Substitutions in an antibody Fv designed against Survivin

The target, Survivin: MSDMRARIKEALEEFDMHFFNDRLETFKDWPFQENCECTPEKLAAAGFVYCGTENEPDLVKCYVCLKELDGWEPEDDPWKEHVGHSGACPFLKYENIMGITLKEFCELEKARMMNHCMKGIKHSKAEWSEKRDEIQEKIFGKQKQ

The starting antibody: VH: QVQLKESGPGLVAPSQSLSITCTVSGFSHDMYLDNWVRQPPGKGLEWLGMIYNDGTIDYNSALKSRLSISKDNSKSQVFLKMNSLHTDDTARYYCARGPTRYMEYWGQGTTLTVSS VL: DIQMTQSPASLSASVGETVTITCRASGNINKYLAWYQQKQGKSPQLLVYYASELADGVPSRFSGSGSGTQYSLKINSLQPEDFGSYYCQHDKNTPLTFGGGTKLEIK

Co-folded model of the target and the binder:
Amino acid sequence: MSDMRARIKEALEEFDMHFFNDRLETFKDWPFQENCECTPEKLAAAGFVYCGTENEPDLVKCYVCLKELDGWEPEDDPWKEHVGHSGACPFLKYENIMGITLKEFCELEKARMMNHCMKGIKHSKAEWSEKRDEIQEKIFGKQKQ
Amino acid sequence: QVQLKESGPGLVAPSQSLSITCTVSGFSHDMYLDNWVRQPPGKGLEWLGMIYNDGTIDYNSALKSRLSISKDNSKSQVFLKMNSLHTDDTARYYCARGPTRYMEYWGQGTTLTVSS
Amino acid sequence: DIQMTQSPASLSASVGETVTITCRASGNINKYLAWYQQKQGKSPQLLVYYASELADGVPSRFSGSGSGTQYSLKINSLQPEDFGSYYCQHDKNTPLTFGGGTKLEIK
């Protein structure tokens, strides 16, 4: 329903993240700009996009495997951290995405879309569980009075 | 179907070298991180090192001078070598594998005894 | 290097009780923490990763929690098969380190 449409729209809006410059542009509010190994350029090259908020100012996400990483320290190497926390990510097979074949690109995009679909399925299951709990509270909570 | 199996010498004299082989099977790809962990009798777990898919290696800081980790992808094998053995190196040695730095799959372990 | 301090070192409890095991890291590990169970004479098995995510096949009576430097593993309604040793391990960066372990014995 509306949730499925939102999940698909999110996945389609993130398609541009296949391109390095689009990933790099997400890092305008990245907290480590100087004297660090975890630079926006290296983060983008490692497949990350910035997802930071006031509460989580160094949050990033791989646009393919959707793994979220935080707790960055200045000496952290983005590629090494991507491997260390999500080593099965298909993005990690390709050091130079501009040099891959069309078949390889299609395999990467298939994996990206599959990951978005699986995230959407997990989210839908959680929403159904919450709705069930709300209905149960309304029924049994009213009986207390 | 997935398996990791360690094989090693069992008994070794002090000052000699240890070589243990981890044979890996049943995995559909090789994008994993491989770890070595040991456990002395009646004690806890101690991480020894890790080899990344690209061949990069991280070692336990205290043991780094005595350790060497390598792999042979054509044989699906990971190797641990430790030099200058002491009786304190007596332990069960495990290989362990995961898609990330935590260890999802473990071998059964092989026991090394360092004794004259 | 980050050190893990695990407590208690040993714990006795009855079947049906709820137990909690804790780990403290010497620095912020940002939920990069795993829990392992090791039954007598067996290899360790992954229970929890990323502080609170259950590994496949792990019963829901196990739960992990925590953030920053403080983490816990909770076992609700203890079963006979739950006795053994439990280890935390941070996986934020290398070197990876384990807690000292908790031996869980059934009264």
């Amino acid at each position: 329903m509306s949730d499925m449409r939102a999940r698909i729209k999110e996945a389609l809006e993130e398609f541009d993240m296949h391109f390095f410059n689009d990933r790099l542009e997400t890092f305008k509010d990245w907290p480590f700009q100087e004297n660090c190994e975890c630079t926006p350029e290296k983060l983008a090259a490692a497949g990350f996009v910035y997802c930071g908020t006031e509460n989580e100012p160094d949050l990033v996400k791989c646009y393919v495997c959707l793994k979220e990483l935080d707790g960055w320290e200045p000496e952290d190497d983005p590629w090494k951290e991507h491997v260390g926390h999500s080593g099965a990510c298909p993005f990690l097979k390709y050091e130079n995405i501009m040099g891959i074949t069309l078949k390889e690109f299609c395999e990467l995009e298939k994996a990206r879309m599959m990951n978005h679909c699986m995230k959407g399925i997990k989210h839908s299951k959680a929403e159904w569980s919450e709705k069930r709990d709300e209905i149960q509270e309304k029924i049994f909570g009213k009986q207390k009075q | 179907q997935v398996q990791l199996k360690e094989s090693g010498p069992g008994l070794v004299a002090p000052s000699q070298s240890l070589s243990i082989t981890c044979t890996v099977s049943g995995f559909s790809h090789d994008m994993y991180l491989d770890n070595w962990v040991r456990q002395p009798p009646g004690k806890g777990l101690e991480w020894l090192g890790m080899i990344y898919n690209d061949g990069t290696i991280d070692y336990n800081s205290a043991l780094k001078s005595r350790l060497s980790i390598s792999k042979d992808n054509s044989k699906s094998q990971v190797f641990l070598k430790m030099n200058s053995l002491h009786t304190d190196d007596t332990a069960r040695y495990y290989c362990a594998r995961g898609p990330t730095r935590y260890m999802e799959y473990w071998g059964q372990g092989t026991t090394l005894t360092v004794s004259s | 290097d980050i050190q893990m301090t695990q407590s208690p070192a040993s714990l006795s409890a009855s079947v049906g009780e709820t137990v909690t095991i804790t780990c403290r890291a010497s620095g912020n590990i940002n939920k990069y923490l795993a829990w392992y169970q090791q039954k007598q004479g067996k290899s360790p098995q992954l229970l929890v990763y990323y502080a609170s995510e259950l590994a496949d096949g792990v019963p829901s009576r196990f739960s992990g929690s925590g953030s920053g430097t403080q983490y816990s593993l909770k076992i609700n309604s203890l079963q006979p098969e739950d006795f053994g040793s439990y280890y935390c391990q941070h996986d934020k960066n290398t070197p990876l380190t384990f807690g000292g372990g908790t031996k869980l014995e059934i009264k």

Antibody residues carry the prefix H: for the heavy chain or L: for the light, with sequential numbering along each chain. Residues without a prefix, such as histidine H85, belong to Survivin.

The site centres on the helix bearing K80, E81, V83, G84 and H85. The heavy chain meets this helix and the stretch from S86 to K93, while the light chain reaches H85 and the strand and loop from L69 to E73. All structures and outcomes here are computed by a prediction model rather than measured, and real binding may differ. Each candidate is made from the baseline, the best design so far, and compared with it.

Q: H:T56 in CDR-H2 has no stable contact with Survivin. Is the effect of T to H at position H:56 on predicted affinity positive, negative, or null?

A: Negative, so the starting design remains the baseline. The candidate cannot be placed reliably on the target, and the contacts offer no explanation.

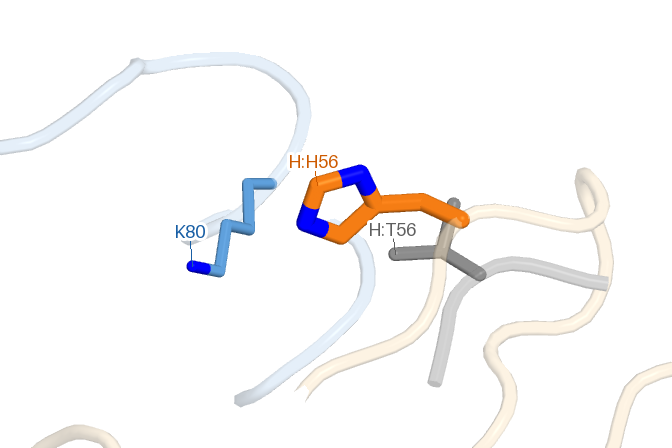
T to H at position H:56, with the old side chain in gray, the new one in orange and Survivin's K80 in blue. These views use one predicted model apiece and draw its polar contacts as dashes; the description keeps to bonds found in a majority of the models.

Q: H:R101 in CDR-H3 forms a salt bridge with E81, rests on G84 and hydrogen-bonds to G84 and H85. L:Y32 in CDR-L1 lies against L69 and H85 and hydrogen-bonds to the D70 backbone. With R to E at position H:101 and Y to R at position L:32, would the antibody be expected to lose grip?

A: Yes, its predicted grip loosens greatly, and the pair is dropped. No dependable pose emerges. Glutamate may repel E81, and arginine may poorly replace an aromatic ring, but the two effects cannot be separated.

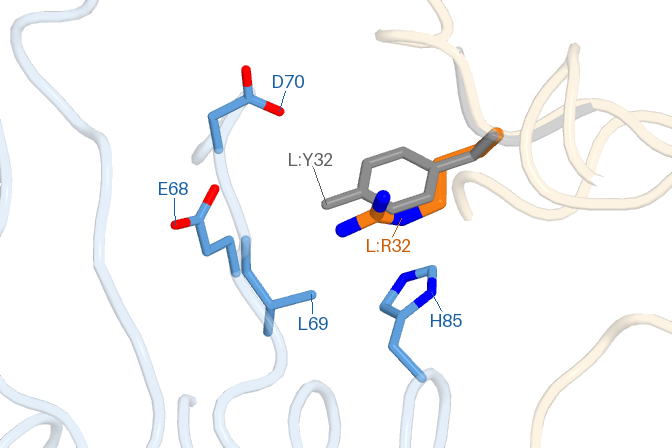
Y to R at position L:32, overlaid on the earlier pose beside Survivin's E68, L69, D70 and H85.

Q: H:G55 in CDR-H2 makes no lasting target contact. Can you tell me if G to R at position H:55 compromises predicted binding?

A: No, modelled binding is intact, though no better, so the baseline stands. The arginine finds no steady partner, and H:M31 loses its contact with K93 at little apparent cost.

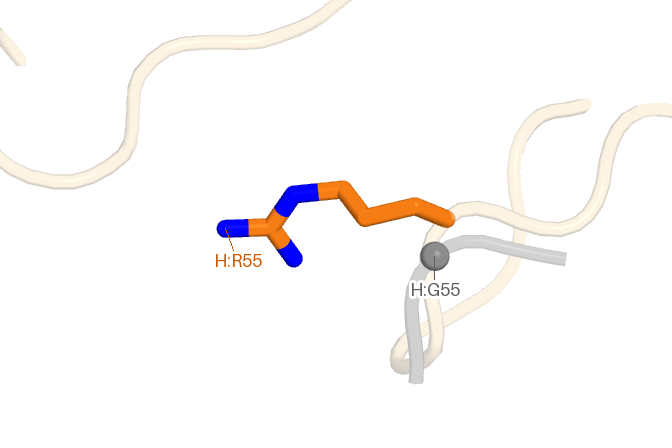
G to R at position H:55, with no Survivin residue near enough to draw.

Q: L:D91 in CDR-L3 only grazes H85. How does D to E at position L:91 stack up against the baseline on predicted binding?

A: Behind it, so aspartate stays. The candidate's placement is uncertain. Since the charge is unchanged, glutamate's extra length may be the difficulty.

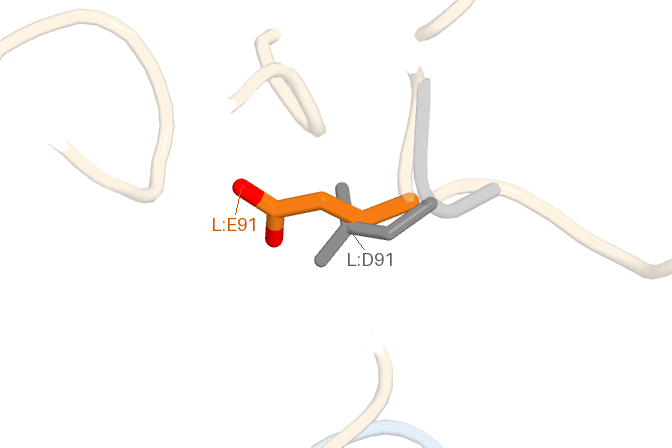
D to E at position L:91, with no Survivin residue within drawing range.

Q: H:L33 in CDR-H1 sits against V83 and G84, and H:R101 engages E81, G84 and H85. Would L to R at position H:33 with R to S at position H:101 disrupt modelled binding?

A: Yes, binding is predicted to be severely disrupted, and neither is kept. The model settles on no trustworthy arrangement. A charge beside nonpolar V83 could be costly, as could a serine too small to cover the helix.

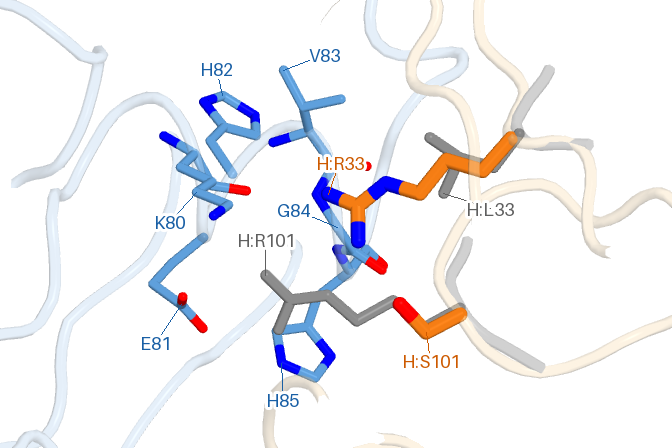
L to R at position H:33 and R to S at position H:101, overlaid on the earlier pose along Survivin's K80 to H85.

Q: H:P99 in CDR-H3 shares a backbone hydrogen bond with G87, and L:Y32 contacts L69, D70 and H85. Does P to E at position H:99 with Y to W at position L:32 bring about stronger predicted binding than the baseline's?

A: Yes, stronger binding is predicted, and both enter the baseline. H:E99 keeps the G87 bond and adds packing against A88. L:W32 still covers L69 and H85 but lacks the D70 bond, and H:T100 leaves S86. The added packing or the broader ring may outweigh those losses, though neither substitution can take sole credit.

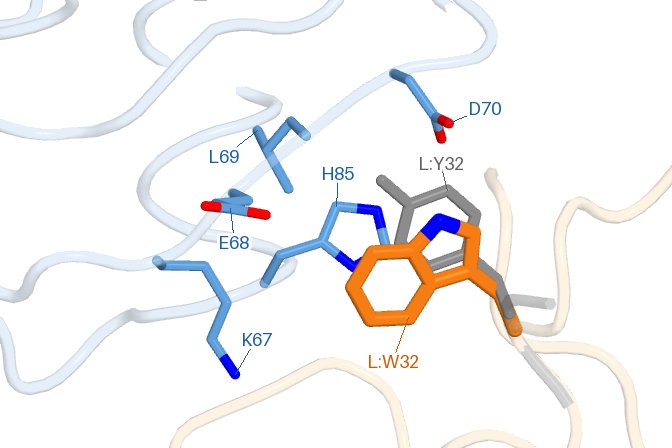
Y to W at position L:32, among Survivin's K67 to D70 and H85.

Q: In CDR-H1, H:M31 now rests on K93, while H:L33 only brushes V83 and G84. Is the effect of M to I at position H:31 with L to F at position H:33 on predicted affinity positive, negative, or null?

A: Negative, and the baseline holds. H:I31 touches G87 instead of K93, and H:F33 sits more fully against V83 and G84. Losing methionine's reach may hurt, or the ring may crowd the helix. Closer contact at one position does not guarantee a better interface.

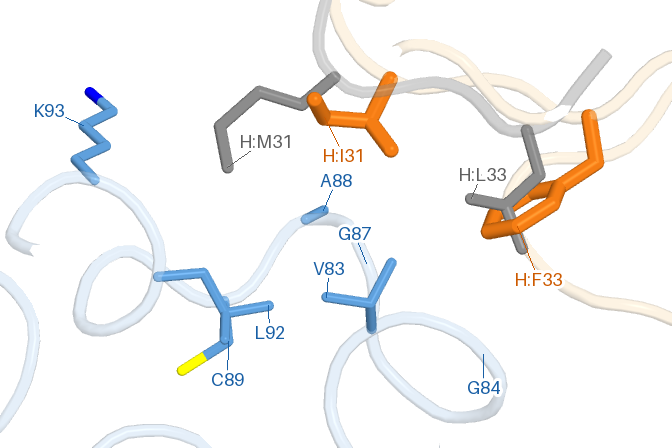
M to I at position H:31 and L to F at position H:33, near Survivin's V83, G84, G87, A88 and K93.

Q: H:T100 in CDR-H3 leans on H85. With T to S at position H:100, would the antibody be expected to lose grip?

A: No, its predicted grip tightens, and serine joins the baseline. H:S100 keeps the packing and adds a hydrogen bond to the H85 backbone. Removing threonine's methyl group probably lets the hydroxyl turn toward this partner.

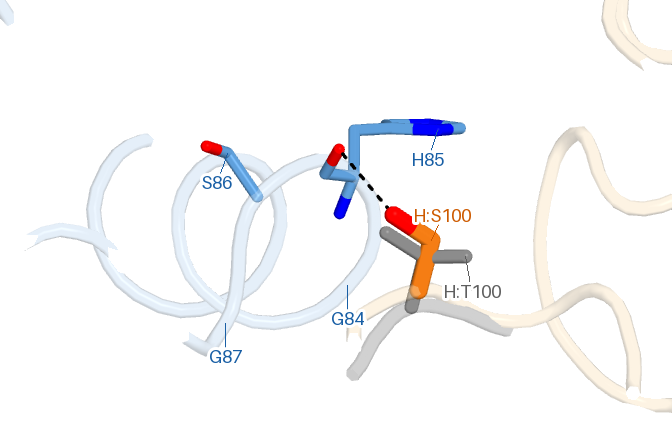
T to S at position H:100, beside Survivin's G84, H85, S86 and G87.

Q: H:M31 lies against A88 and K93, and L:W32 against L69 and H85. Can you tell me if M to Y at position H:31 with W to Y at position L:32 compromises predicted binding?

A: No, computed binding is about the same, and the baseline is unchanged. Each tyrosine keeps its predecessor's packing partners, and L:Y32 restores the D70 backbone bond. Either ring seems to suit L:32, although the substitutions could be offsetting each other.

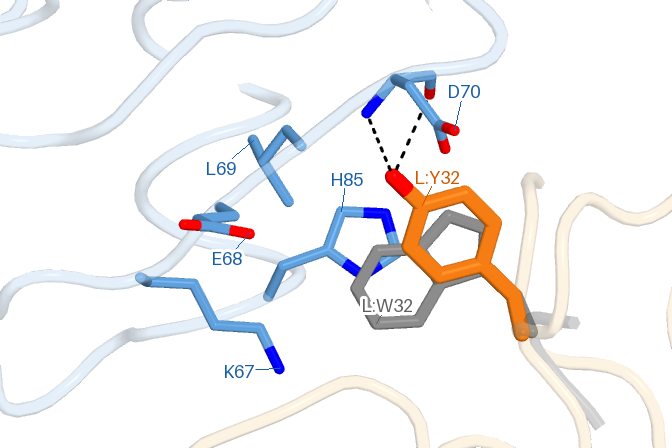
W to Y at position L:32, among Survivin's K67 to D70 and H85.

Q: H:R101 now hydrogen-bonds to the K80 backbone besides engaging E81, G84 and H85. L:K92 in CDR-L3 forms a salt bridge with E73 and hydrogen bonds with G71 and H85. How does R to I at position H:101 with K to H at position L:92 stack up against the baseline on predicted binding?

A: Far behind it, so both are discarded. There is no reliable pose to inspect. Removing two positive charges that face acidic residues is a plausible cause, and branched isoleucine may also fit poorly against G84.

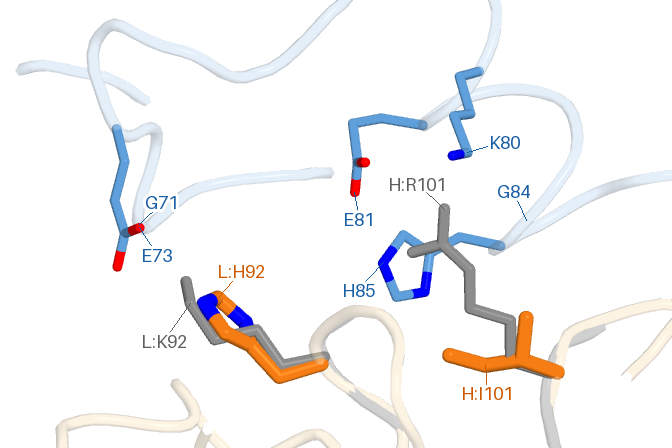
R to I at position H:101 and K to H at position L:92, overlaid on the earlier pose near Survivin's G71, E73, E81, G84 and H85.

Q: H:G55 and H:T56 still lack stable target contacts. Would G to R at position H:55 with T to H at position H:56 disrupt modelled binding?

A: No, the pair enhances predicted binding and is carried forward. H:R55 forms a salt bridge with E95, and H:H56 skims W79. H:Y52 trades its K80 contact for packing and a hydrogen bond at G87, while L:K92 loses its G71 bond.

Tried singly, the arginine is neutral and the histidine harmful. Together they may reseat CDR-H2, but the baseline has also changed since those candidates, which could contribute.

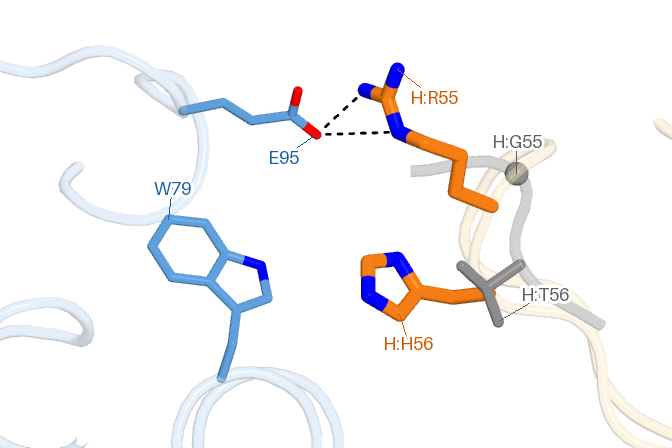
G to R at position H:55 and T to H at position H:56, with the old antibody overlaid on the new pose near Survivin's W79 and E95.

Q: H:E99 shares a backbone bond with G87 and touches A88. Does E to Q at position H:99 bring about stronger predicted binding than the baseline's?

A: No, predicted binding weakens sharply, so glutamate stays. Glutamine keeps both local contacts, yet H:Y52 loses G87 and H:R55 loses E95. The negative charge may help position CDR-H2 indirectly, though the contacts do not show how.

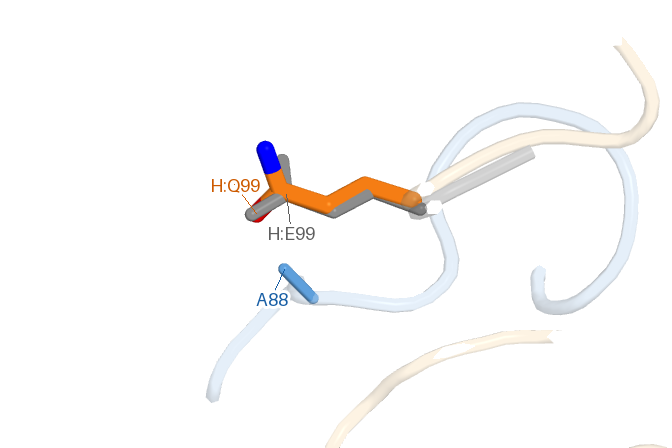
E to Q at position H:99, next to Survivin's A88.

Q: H:R101 contacts K80, E81, G84 and H85. Is the effect of R to Y at position H:101 on predicted affinity positive, negative, or null?

A: Roughly null, and arginine is retained. Tyrosine gives up the E81 salt bridge and the hydrogen bonds to K80 and H85, but keeps the G84 backbone bond and lies across G84 and H85. Its broad ring apparently compensates, suggesting that positive charge is not essential here.

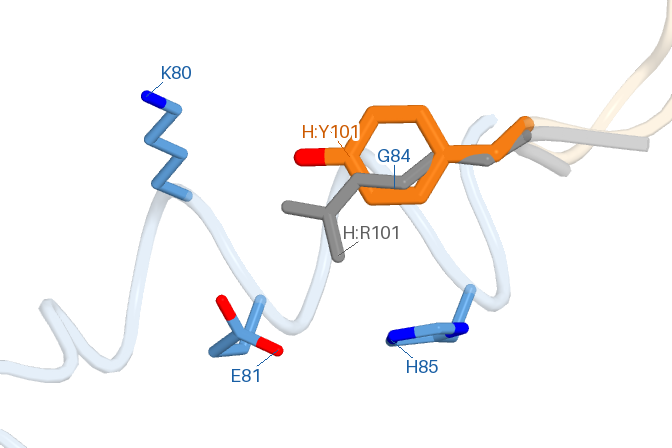
R to Y at position H:101, beside Survivin's K80, E81, G84 and H85.

Q: H:R55 pairs with E95, and H:R101 spans K80, E81, G84 and H85. With R to N at position H:55 and R to H at position H:101, would the antibody be expected to lose grip?

A: Yes, its modelled grip loosens greatly, and both arginines stay. H:N55 has no steady partner, H:H101 holds only G84, and H:Y52 comes away from G87. Both salt bridges disappear, and histidine lacks tyrosine's packing against H85, so the losses probably go uncompensated.

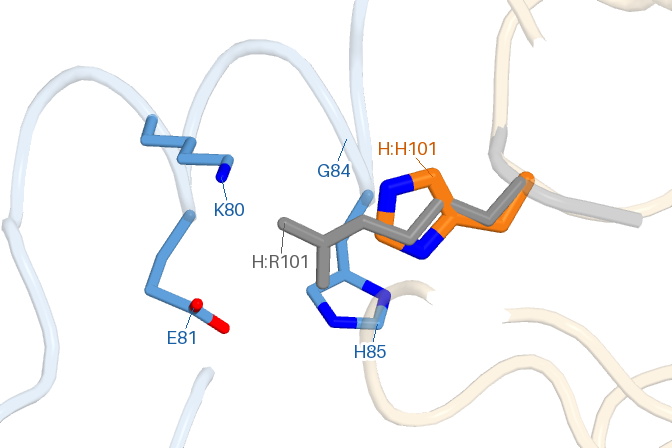
R to H at position H:101, beside Survivin's K80, E81, G84 and H85.

Q: L:T94 in CDR-L3 makes glancing contact with K80. Can you tell me if T to Y at position L:94 compromises predicted binding?

A: No, expected binding is about level, and threonine remains. Tyrosine finds no lasting contact, and L:W32 loses a contact it has with K67 in the baseline. This edge position seems to contribute little.

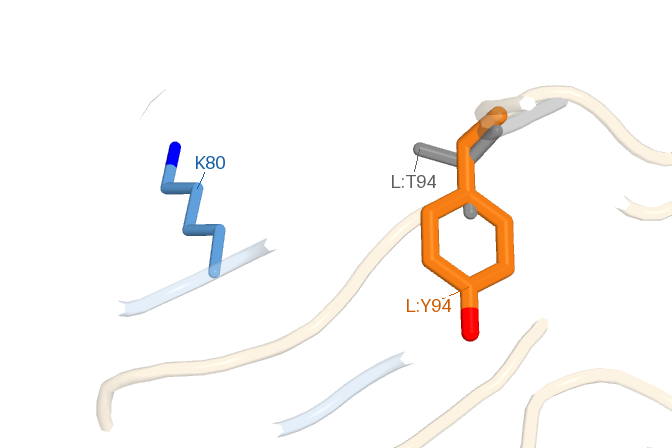
T to Y at position L:94, near Survivin's K80.

Q: H:Y52 in CDR-H2 lies against V83 and G87 and hydrogen-bonds to the G87 backbone. How does Y to V at position H:52 stack up against the baseline on predicted binding?

A: Behind it, so tyrosine stays. Valine retains only V83, presumably because it is too short to reach G87 and has no hydroxyl. New packing between H:L33 and G84 does not appear to repay the loss.

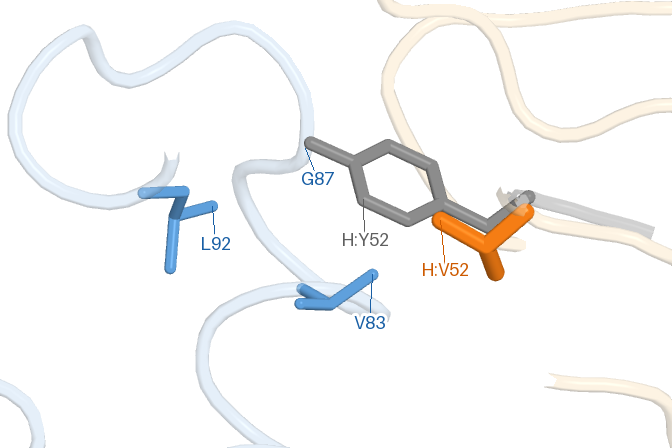
Y to V at position H:52, near Survivin's V83, G87 and L92.

The best design overall: VH: QVQLKESGPGLVAPSQSLSITCTVSGFSHDMYLDNWVRQPPGKGLEWLGMIYNDRHIDYNSALKSRLSISKDNSKSQVFLKMNSLHTDDTARYYCARGESRYMEYWGQGTTLTVSS VL: DIQMTQSPASLSASVGETVTITCRASGNINKWLAWYQQKQGKSPQLLVYYASELADGVPSRFSGSGSGTQYSLKINSLQPEDFGSYYCQHDKNTPLTFGGGTKLEIK

It carries G to R at position H:55, T to H at position H:56, P to E at position H:99, T to S at position H:100 and Y to W at position L:32. It is predicted to bind far better than the start, and its interface is modelled with confidence.

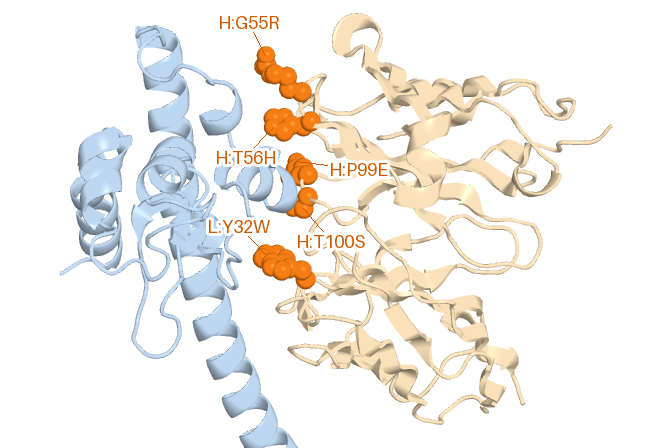
The final complex, with Survivin in pale blue, the antibody in pale orange and the substituted side chains as orange spheres.

Against Survivin, the predictions favor a CDR-H3 that hydrogen-bonds to the backbone at G84, H85 and G87. They prefer glutamate over glutamine at H:99, a small hydroxyl side chain at H:100, and a large residue reaching both G84 and H85 at H:101, either arginine or tyrosine. Around this core they favor tyrosine at H:52 to span V83 and G87, and arginine at H:55, accompanied by histidine at H:56, to reach E95.

The best predicted interface also keeps an aromatic ring at L:32 over L69 and H85, a long side chain at H:31 against A88 and K93, and salt bridges from H:D58 to K80 and L:K92 to E73, though no candidate isolates these. The predictions discourage neutralizing H:99, shortening H:52 to valine or lengthening L:91. On the weaker evidence of paired substitutions, they also discourage arginine at L:32, arginine or phenylalanine at H:33, and acidic or smaller residues at H:101.